How Substitutions in a Nanobody Play Out Against the SelB Fourth Winged-Helix Domain

The target is the elongation factor SelB fourth winged-helix domain-containing protein from Clostridia.

Target sequence: MLKTRILEKNCYEEAKKLIYDYIKKNGSITAAQWRDLLNTSRKYAVALLENFDSIKLTKRIDDKRVLQD

Starting nanobody: QVQLQESGGGLVQAGGSLRLSCAASERSLYIYAFGWFRQAPGREREFLAQIRWLGGSTYYAESVKDRTTISRDNAKNTVYLEMNNLNADDTGIYFCAARDLLDPSSGGRYLYWGQGTQVTVSS

Computed backbone of the complex, before any changes:
Amino acid sequence: MLKTRILEKNCYEEAKKLIYDYIKKNGSITAAQWRDLLNTSRKYAVALLENFDSIKLTKRIDDKRVLQD
Amino acid sequence: QVQLQESGGGLVQAGGSLRLSCAASERSLYIYAFGWFRQAPGREREFLAQIRWLGGSTYYAESVKDRTTISRDNAKNTVYLEMNNLNADDTGIYFCAARDLLDPSSGGRYLYWGQGTQVTVSS
């Protein structure tokens, strides 16, 4: 449900690429940084991060995410 | 880095409309937000509108929001600006610009600029 609203027009796949590229360049990302990067609500930004955690793209460490090996 | 080329400027009648195009030359446009700015002689450069390529969310300057539309076409790698009900105060050079969303050290600044296209509004 949530990923359908944010991810129209293949946005989900591009969002995965975006977060991957960001973390590769900057080391980590916070929920606030992700929200600002997407220009969306915190609720939707966090929901995407939880999805990325669940598919093993990211891993939460304290207040930030890193790429999961 | 993204290269930008504006087109669609020229002479328009007061009360008319403009439609400007900004062609972007890079494959990974989803990392950018794109903006339109303008500069009249003797004035500072003025922000008009921004679109984030990913998701297409838009933001408009209050002064022009009721008559301005920013959009993009994924297939053509192009950003557009439409503005209606033009008047003499809309005369100036219009610039397309981009900011790299992956680089927070830039402070969110637009660092990549087109050369601009002149719009002249006649009475």

Everything said here about shape or binding was computed: the structures are predictions, and the binding outcomes were read from those predicted interfaces, not measured at the bench. Residues are numbered straight along each chain.

The first mutant was L101F, in the nanobody's third binding loop (CDR3). It swapped a flexible greasy side chain for a larger, flat aromatic one. The starting design had no dependable predicted pose, so what L101 touched was unknown. The mutant is predicted to bind worse, and L101 stayed. F101 gave no trustworthy pose either, so the contacts offer no reason.

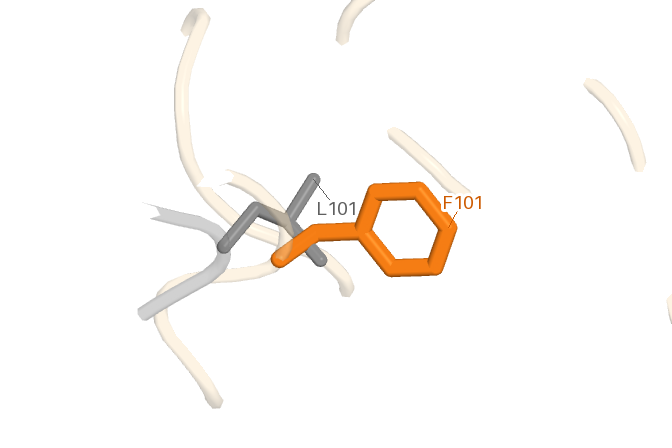
L101F, with the old side chain in gray and the new one in orange, the old binder laid onto the new pose; no target residue (these would be blue) is close enough to be drawn. Dashes in these pictures mark polar contacts in a single prediction; the text follows the consensus of the predictions, so the two can differ.

R52M came next, in the second loop (CDR2), still on the starting design. It replaced a long, positively charged side chain with a long, uncharged one. R52 had no reliable contacts to compare. Predicted affinity fell, and R52 was kept. With the pose still uncertain, the loss can't be tied to any particular contact.

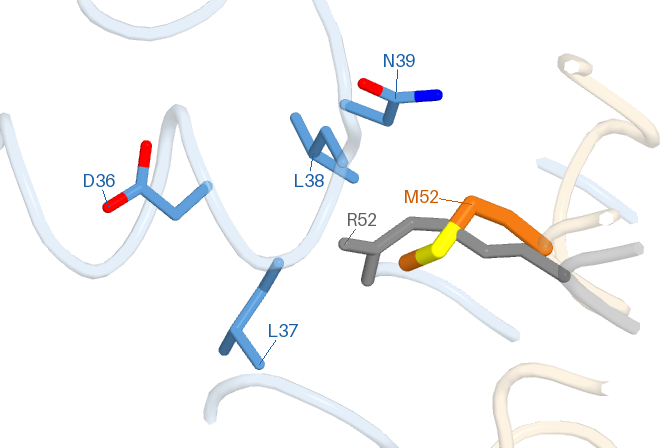
R52M, shown with target residues D36, L37, L38 and N39.

In the first loop (CDR1), I31T traded a branched greasy side chain for a smaller one carrying a hydroxyl group. The role of I31 was also unclear in the starting pose. The substitution was disfavored by the calculation, so the working design still had I31. No settled contacts appeared for T31, and the result stays unexplained.

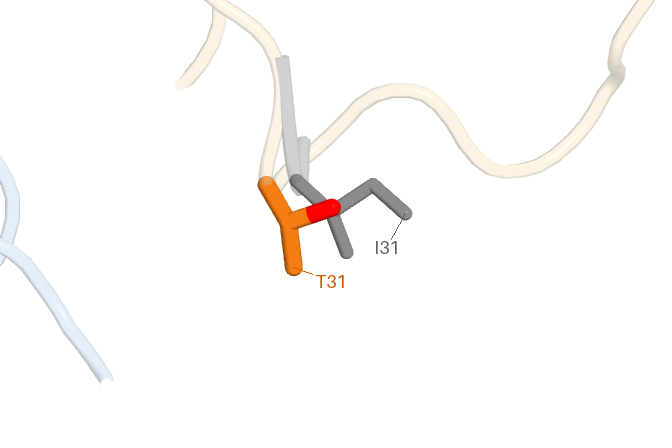
I31T, with the old binder laid onto the new pose; no target residue is close enough to be drawn.

G55S, in CDR2, put a small polar side chain where glycine has none. G55 had no confidently placed partner on the target. The mutant is expected to have reduced affinity, and G55 remained. S55 did not bring a firm pose, which leaves the cause open.

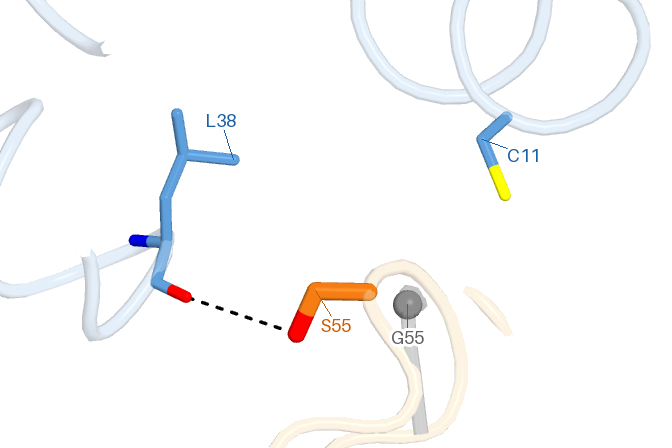
G55S, shown with target residues C11 and L38.

L102Y, in CDR3, exchanged leucine for a bulkier aromatic residue with a hydroxyl group. As before, the starting pose was too uncertain to say what L102 touched. Predicted affinity fell again, and L102 was retained. Y102 had no dependable contacts, so its size and polarity can't be judged from this mutant alone.

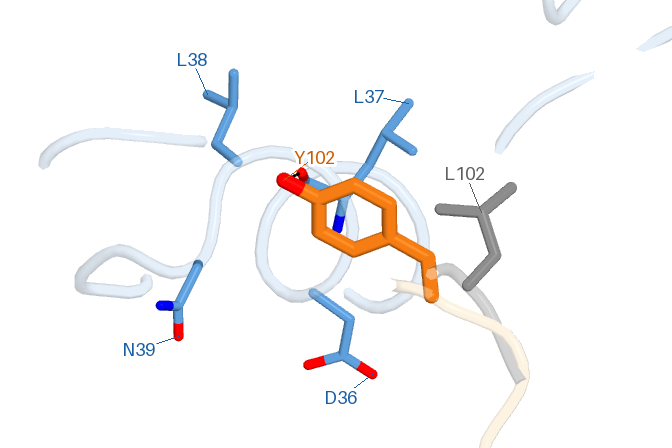
L102Y, with the old binder laid onto the new pose and target residues D36, L37, L38 and N39 drawn.

R52W + G55L changed two CDR2 positions at once, placing a large aromatic side chain at one and a greasy one at the other. Neither R52 nor G55 had known contacts. The pair is predicted to bind better, and both substitutions were carried forward. A confident pose now appeared: W52 packed against the target's N39, and L55 against L38 and T40. The likely reason is that the added nonpolar surface suits this patch, where a helix ending in L38 runs into a loop. The two were tested together, so the gain can't be divided between them.

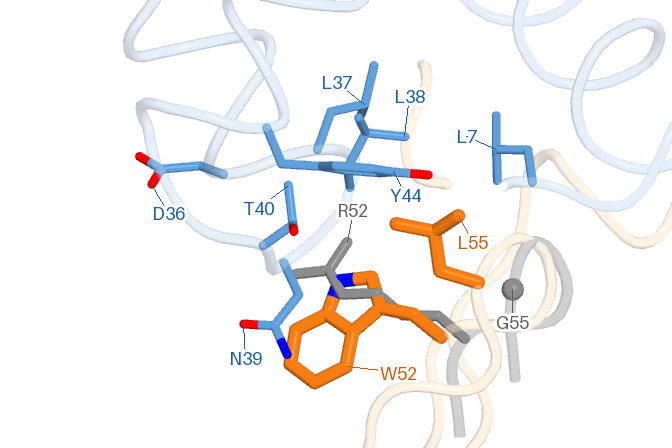
R52W + G55L, shown with target residues L7, D36, L37, L38, N39, T40 and Y44.

L102H replaced a greasy CDR3 side chain with a polar ring. In the working design, L102 packed against the target's D21 and Y22, while its backbone made a hydrogen bond to N26. The calculation disfavored this mutant by a large margin, and L102 stayed. The confident pose was lost, and with it any clear view of H102. Histidine is more polar than leucine, which may suit this packing site poorly.

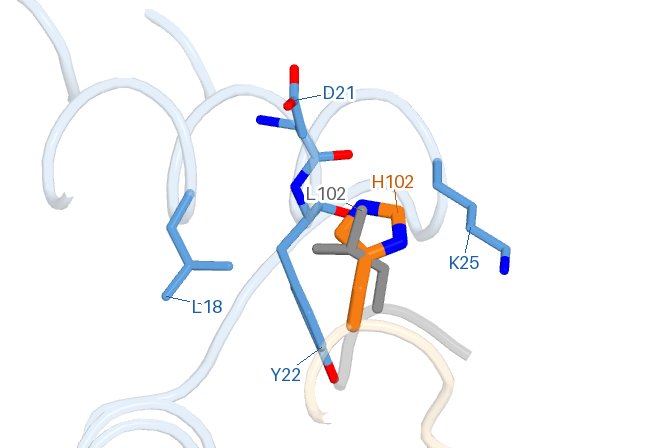
L102H, shown with target residues L18, D21, Y22 and K25.

L101H made the same kind of exchange one position earlier. L101 had been packing against L37, a greasy residue on the target. The mutant is predicted to bind worse, so L101 was kept. H101 had no confident contacts. A plausible reading is that a polar ring is a weaker match for L37 than leucine is.

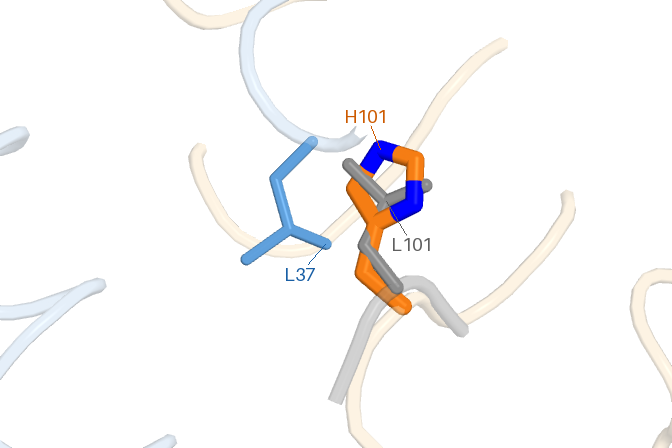
L101H, shown with target residue L37.

D103Y, also in CDR3, replaced a short, negatively charged side chain with a large aromatic one that has a hydroxyl group. D103 had only a slight contact with the target's K25, despite their opposite charges. Here predicted affinity rose, and Y103 joined the working design. The tyrosine packed against K25 and formed a hydrogen bond with it, while the neighboring P104 gained packing against Y22. Tyrosine's greater size probably lets it cover the lysine more fully than aspartate did.

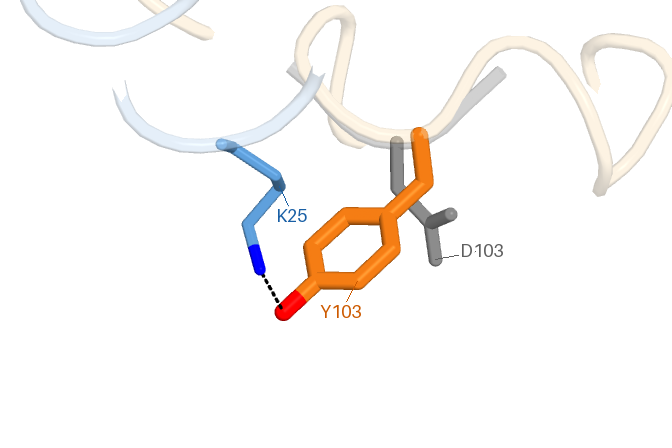
D103Y, shown with target residue K25.

L54F, in CDR2, enlarged a greasy side chain into an aromatic one. L54 packed against E14 and A15 on a target helix. The mutant is expected to have greatly reduced affinity, and L54 remained. F54 had no confident pose. Both residues are nonpolar, so the extra bulk is the likelier problem, although no settled contact shows a clash.

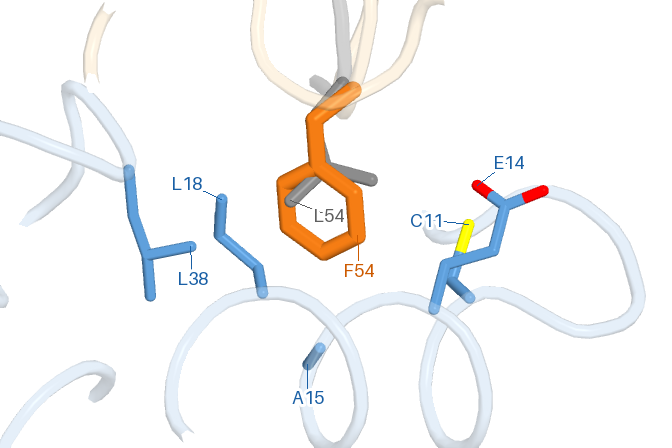
L54F, shown with target residues C11, E14, A15, L18 and L38.

Y30R, in CDR1, replaced an aromatic side chain with a long, positively charged one. Y30 packed against E14, K17 and L18 and made a hydrogen bond to D21. The substitution was disfavored by the calculation, so Y30 stayed. Yet R30 kept the packing and formed salt bridges with E14 and D21, as its charge would suggest. The contacts therefore don't explain the loss, which is a useful reminder that a new salt bridge need not improve a predicted interface.

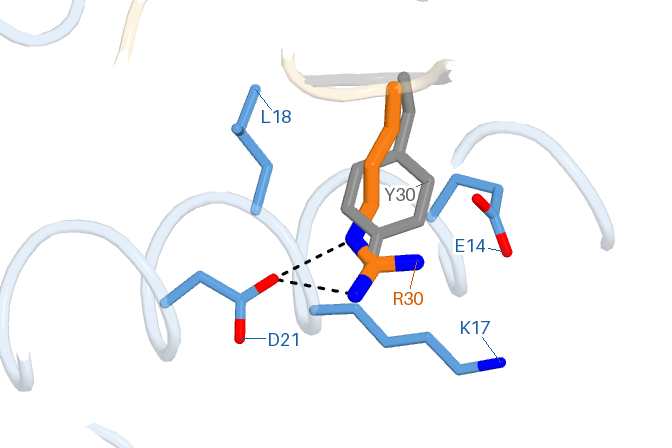
Y30R, shown with target residues E14, K17, L18 and D21.

S57T + Y103D combined a small change in CDR2, adding a methyl group, with a return to aspartate in CDR3. S57 made hydrogen bonds to both the side chain and the backbone of the target's N39, while Y103 packed against K25 and hydrogen-bonded to it. The double mutant is predicted to bind worse, and neither substitution was kept. T57 preserved the bonds to N39, but D103 again touched K25 only slightly. P104 lost its packing against Y22 and N26, and L102 shifted, packing on L18 and moving its backbone hydrogen bond from N26 to K25. The earlier D103Y comparison suggests that losing tyrosine is enough to lower the prediction; whether S57T helped or hurt can't be told.

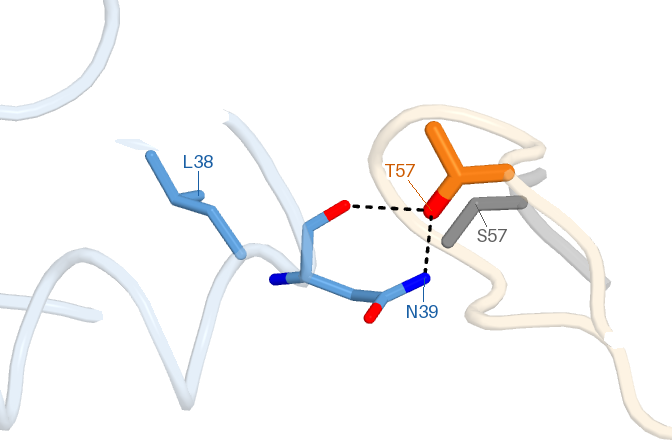
S57T + Y103D, shown with target residues L38 and N39.

L102P put a compact, rigid residue into CDR3. L102 was packing against D21, Y22 and K25, with its backbone hydrogen-bonded to N26. Predicted affinity fell sharply, and L102 was retained. P102 left no confident pose. Proline is nonpolar too, so greasiness alone doesn't seem to be enough here; its stiffness may disturb the loop.

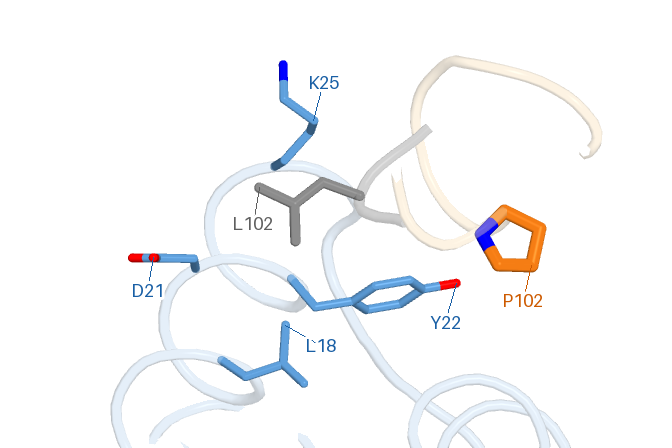
L102P, with the variant laid onto the earlier design's pose and target residues L18, D21, Y22 and K25 drawn.

S28D, in CDR1, exchanged a small neutral side chain for a negatively charged one. S28 had no steady contact with the target. The mutant is favored by the calculation, and D28 was carried forward. It too made no steady contact, so the interface doesn't show where the benefit comes from.

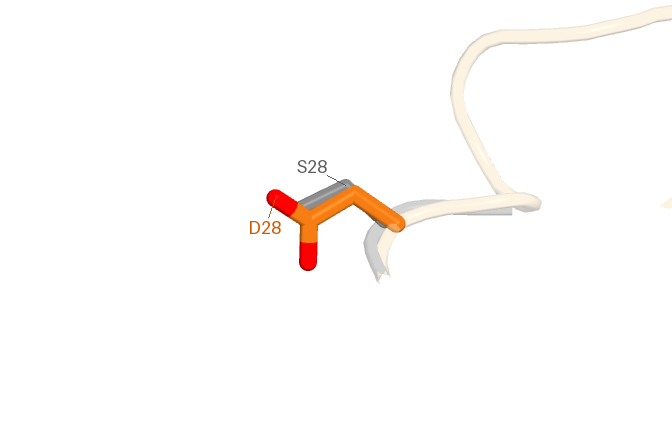
S28D; no target residue is close enough to be drawn.

Y110F, toward the end of CDR3, removed a hydroxyl group while keeping the aromatic ring. Y110 had no steady contact with the target. This substitution is expected to enhance affinity, and F110 entered the working design. F110 did not touch the target steadily either, but W52, over in CDR2, gained packing against L38. That may reflect an indirect effect, though the contacts don't show how the two are linked.

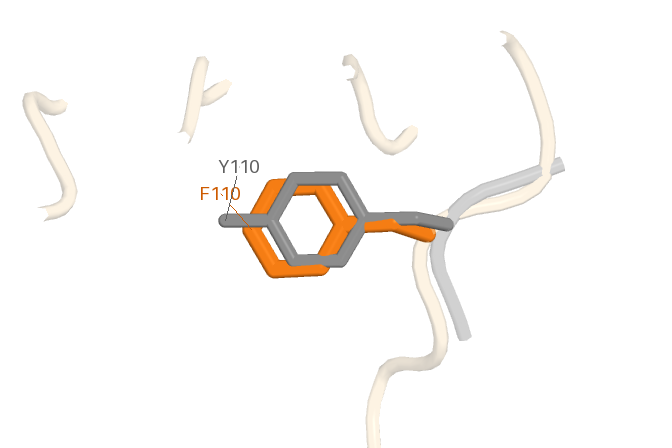
Y110F; no target residue is close enough to be drawn.

I31H returned to CDR1, replacing a greasy side chain with a polar ring. I31 packed against the target's L18. The mutant is predicted to bind better, and H31 was kept. Even so, H31 had only a marginal contact with L18, less than isoleucine had. The visible contacts run against the result, and the reason remains open.

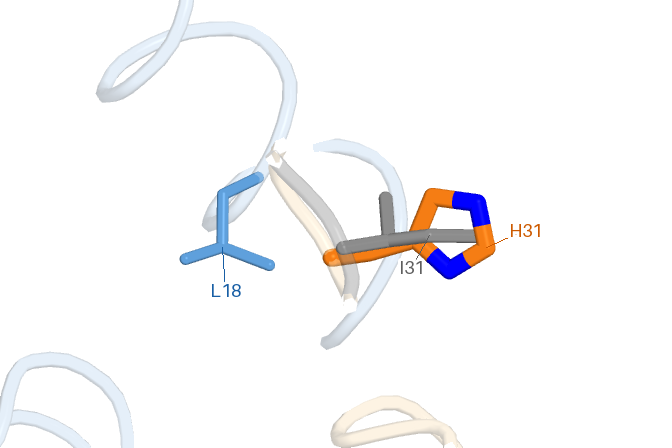
I31H, shown with target residue L18.

That last mutant is the best design overall, carrying S28D, I31H, R52W, G55L, D103Y and Y110F. It is predicted to bind far better than the starting nanobody, and its modelled interface is confident.

Best design: QVQLQESGGGLVQAGGSLRLSCAASERDLYHYAFGWFRQAPGREREFLAQIWWLLGSTYYAESVKDRTTISRDNAKNTVYLEMNNLNADDTGIYFCAARDLLYPSSGGRFLYWGQGTQVTVSS

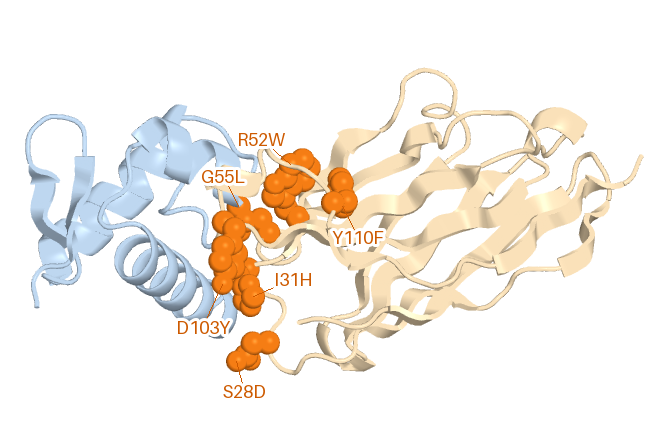
The whole final complex, with the target in pale blue, the binder in pale orange, and the side chains that differ from the start as orange spheres.

What the predictions favor on this target is a broad, mostly nonpolar surface with a few well-placed polar contacts. In CDR2, L54 packs against C11, E14 and A15, and the one replacement tried, the larger phenylalanine, was strongly disfavored. W52 and L55 cover the stretch around L38, N39 and T40, with L55 also reaching Y44 and W52 hydrogen-bonding to the backbone of D36. Large nonpolar side chains look suitable at both positions, but only as a pair: methionine at 52 and serine at 55 each did worse alone, in the starting design. S57 supplies hydrogen bonds to N39, so a small side chain with a hydroxyl group fits there. Threonine kept those bonds, but its own effect is unknown.

In CDR3, leucine is the best choice seen at 101, against L37, and at 102, against D21 and Y22. Phenylalanine and histidine did worse at 101, as did tyrosine, histidine and proline at 102. Histidine and proline at 102 are the clearest substitutions to avoid. At 103, tyrosine is preferred over aspartate, apparently because it packs on K25; its hydrogen bond to K25 does not appear in the final pose, so the packing is the safer lesson. P104 adds contact with Y22 and N26.

In CDR1, the predictions favor keeping Y30, which packs on E14, K17 and L18 and hydrogen-bonds to D21; arginine did worse despite its salt bridges. Position 31 is less clear. Histidine was favored in the later design and threonine disfavored in the starting one, so polarity alone is no guide. The gains from D28 and F110 came without steady contact with the target, and are better treated as observations about this nanobody than as rules for designing others.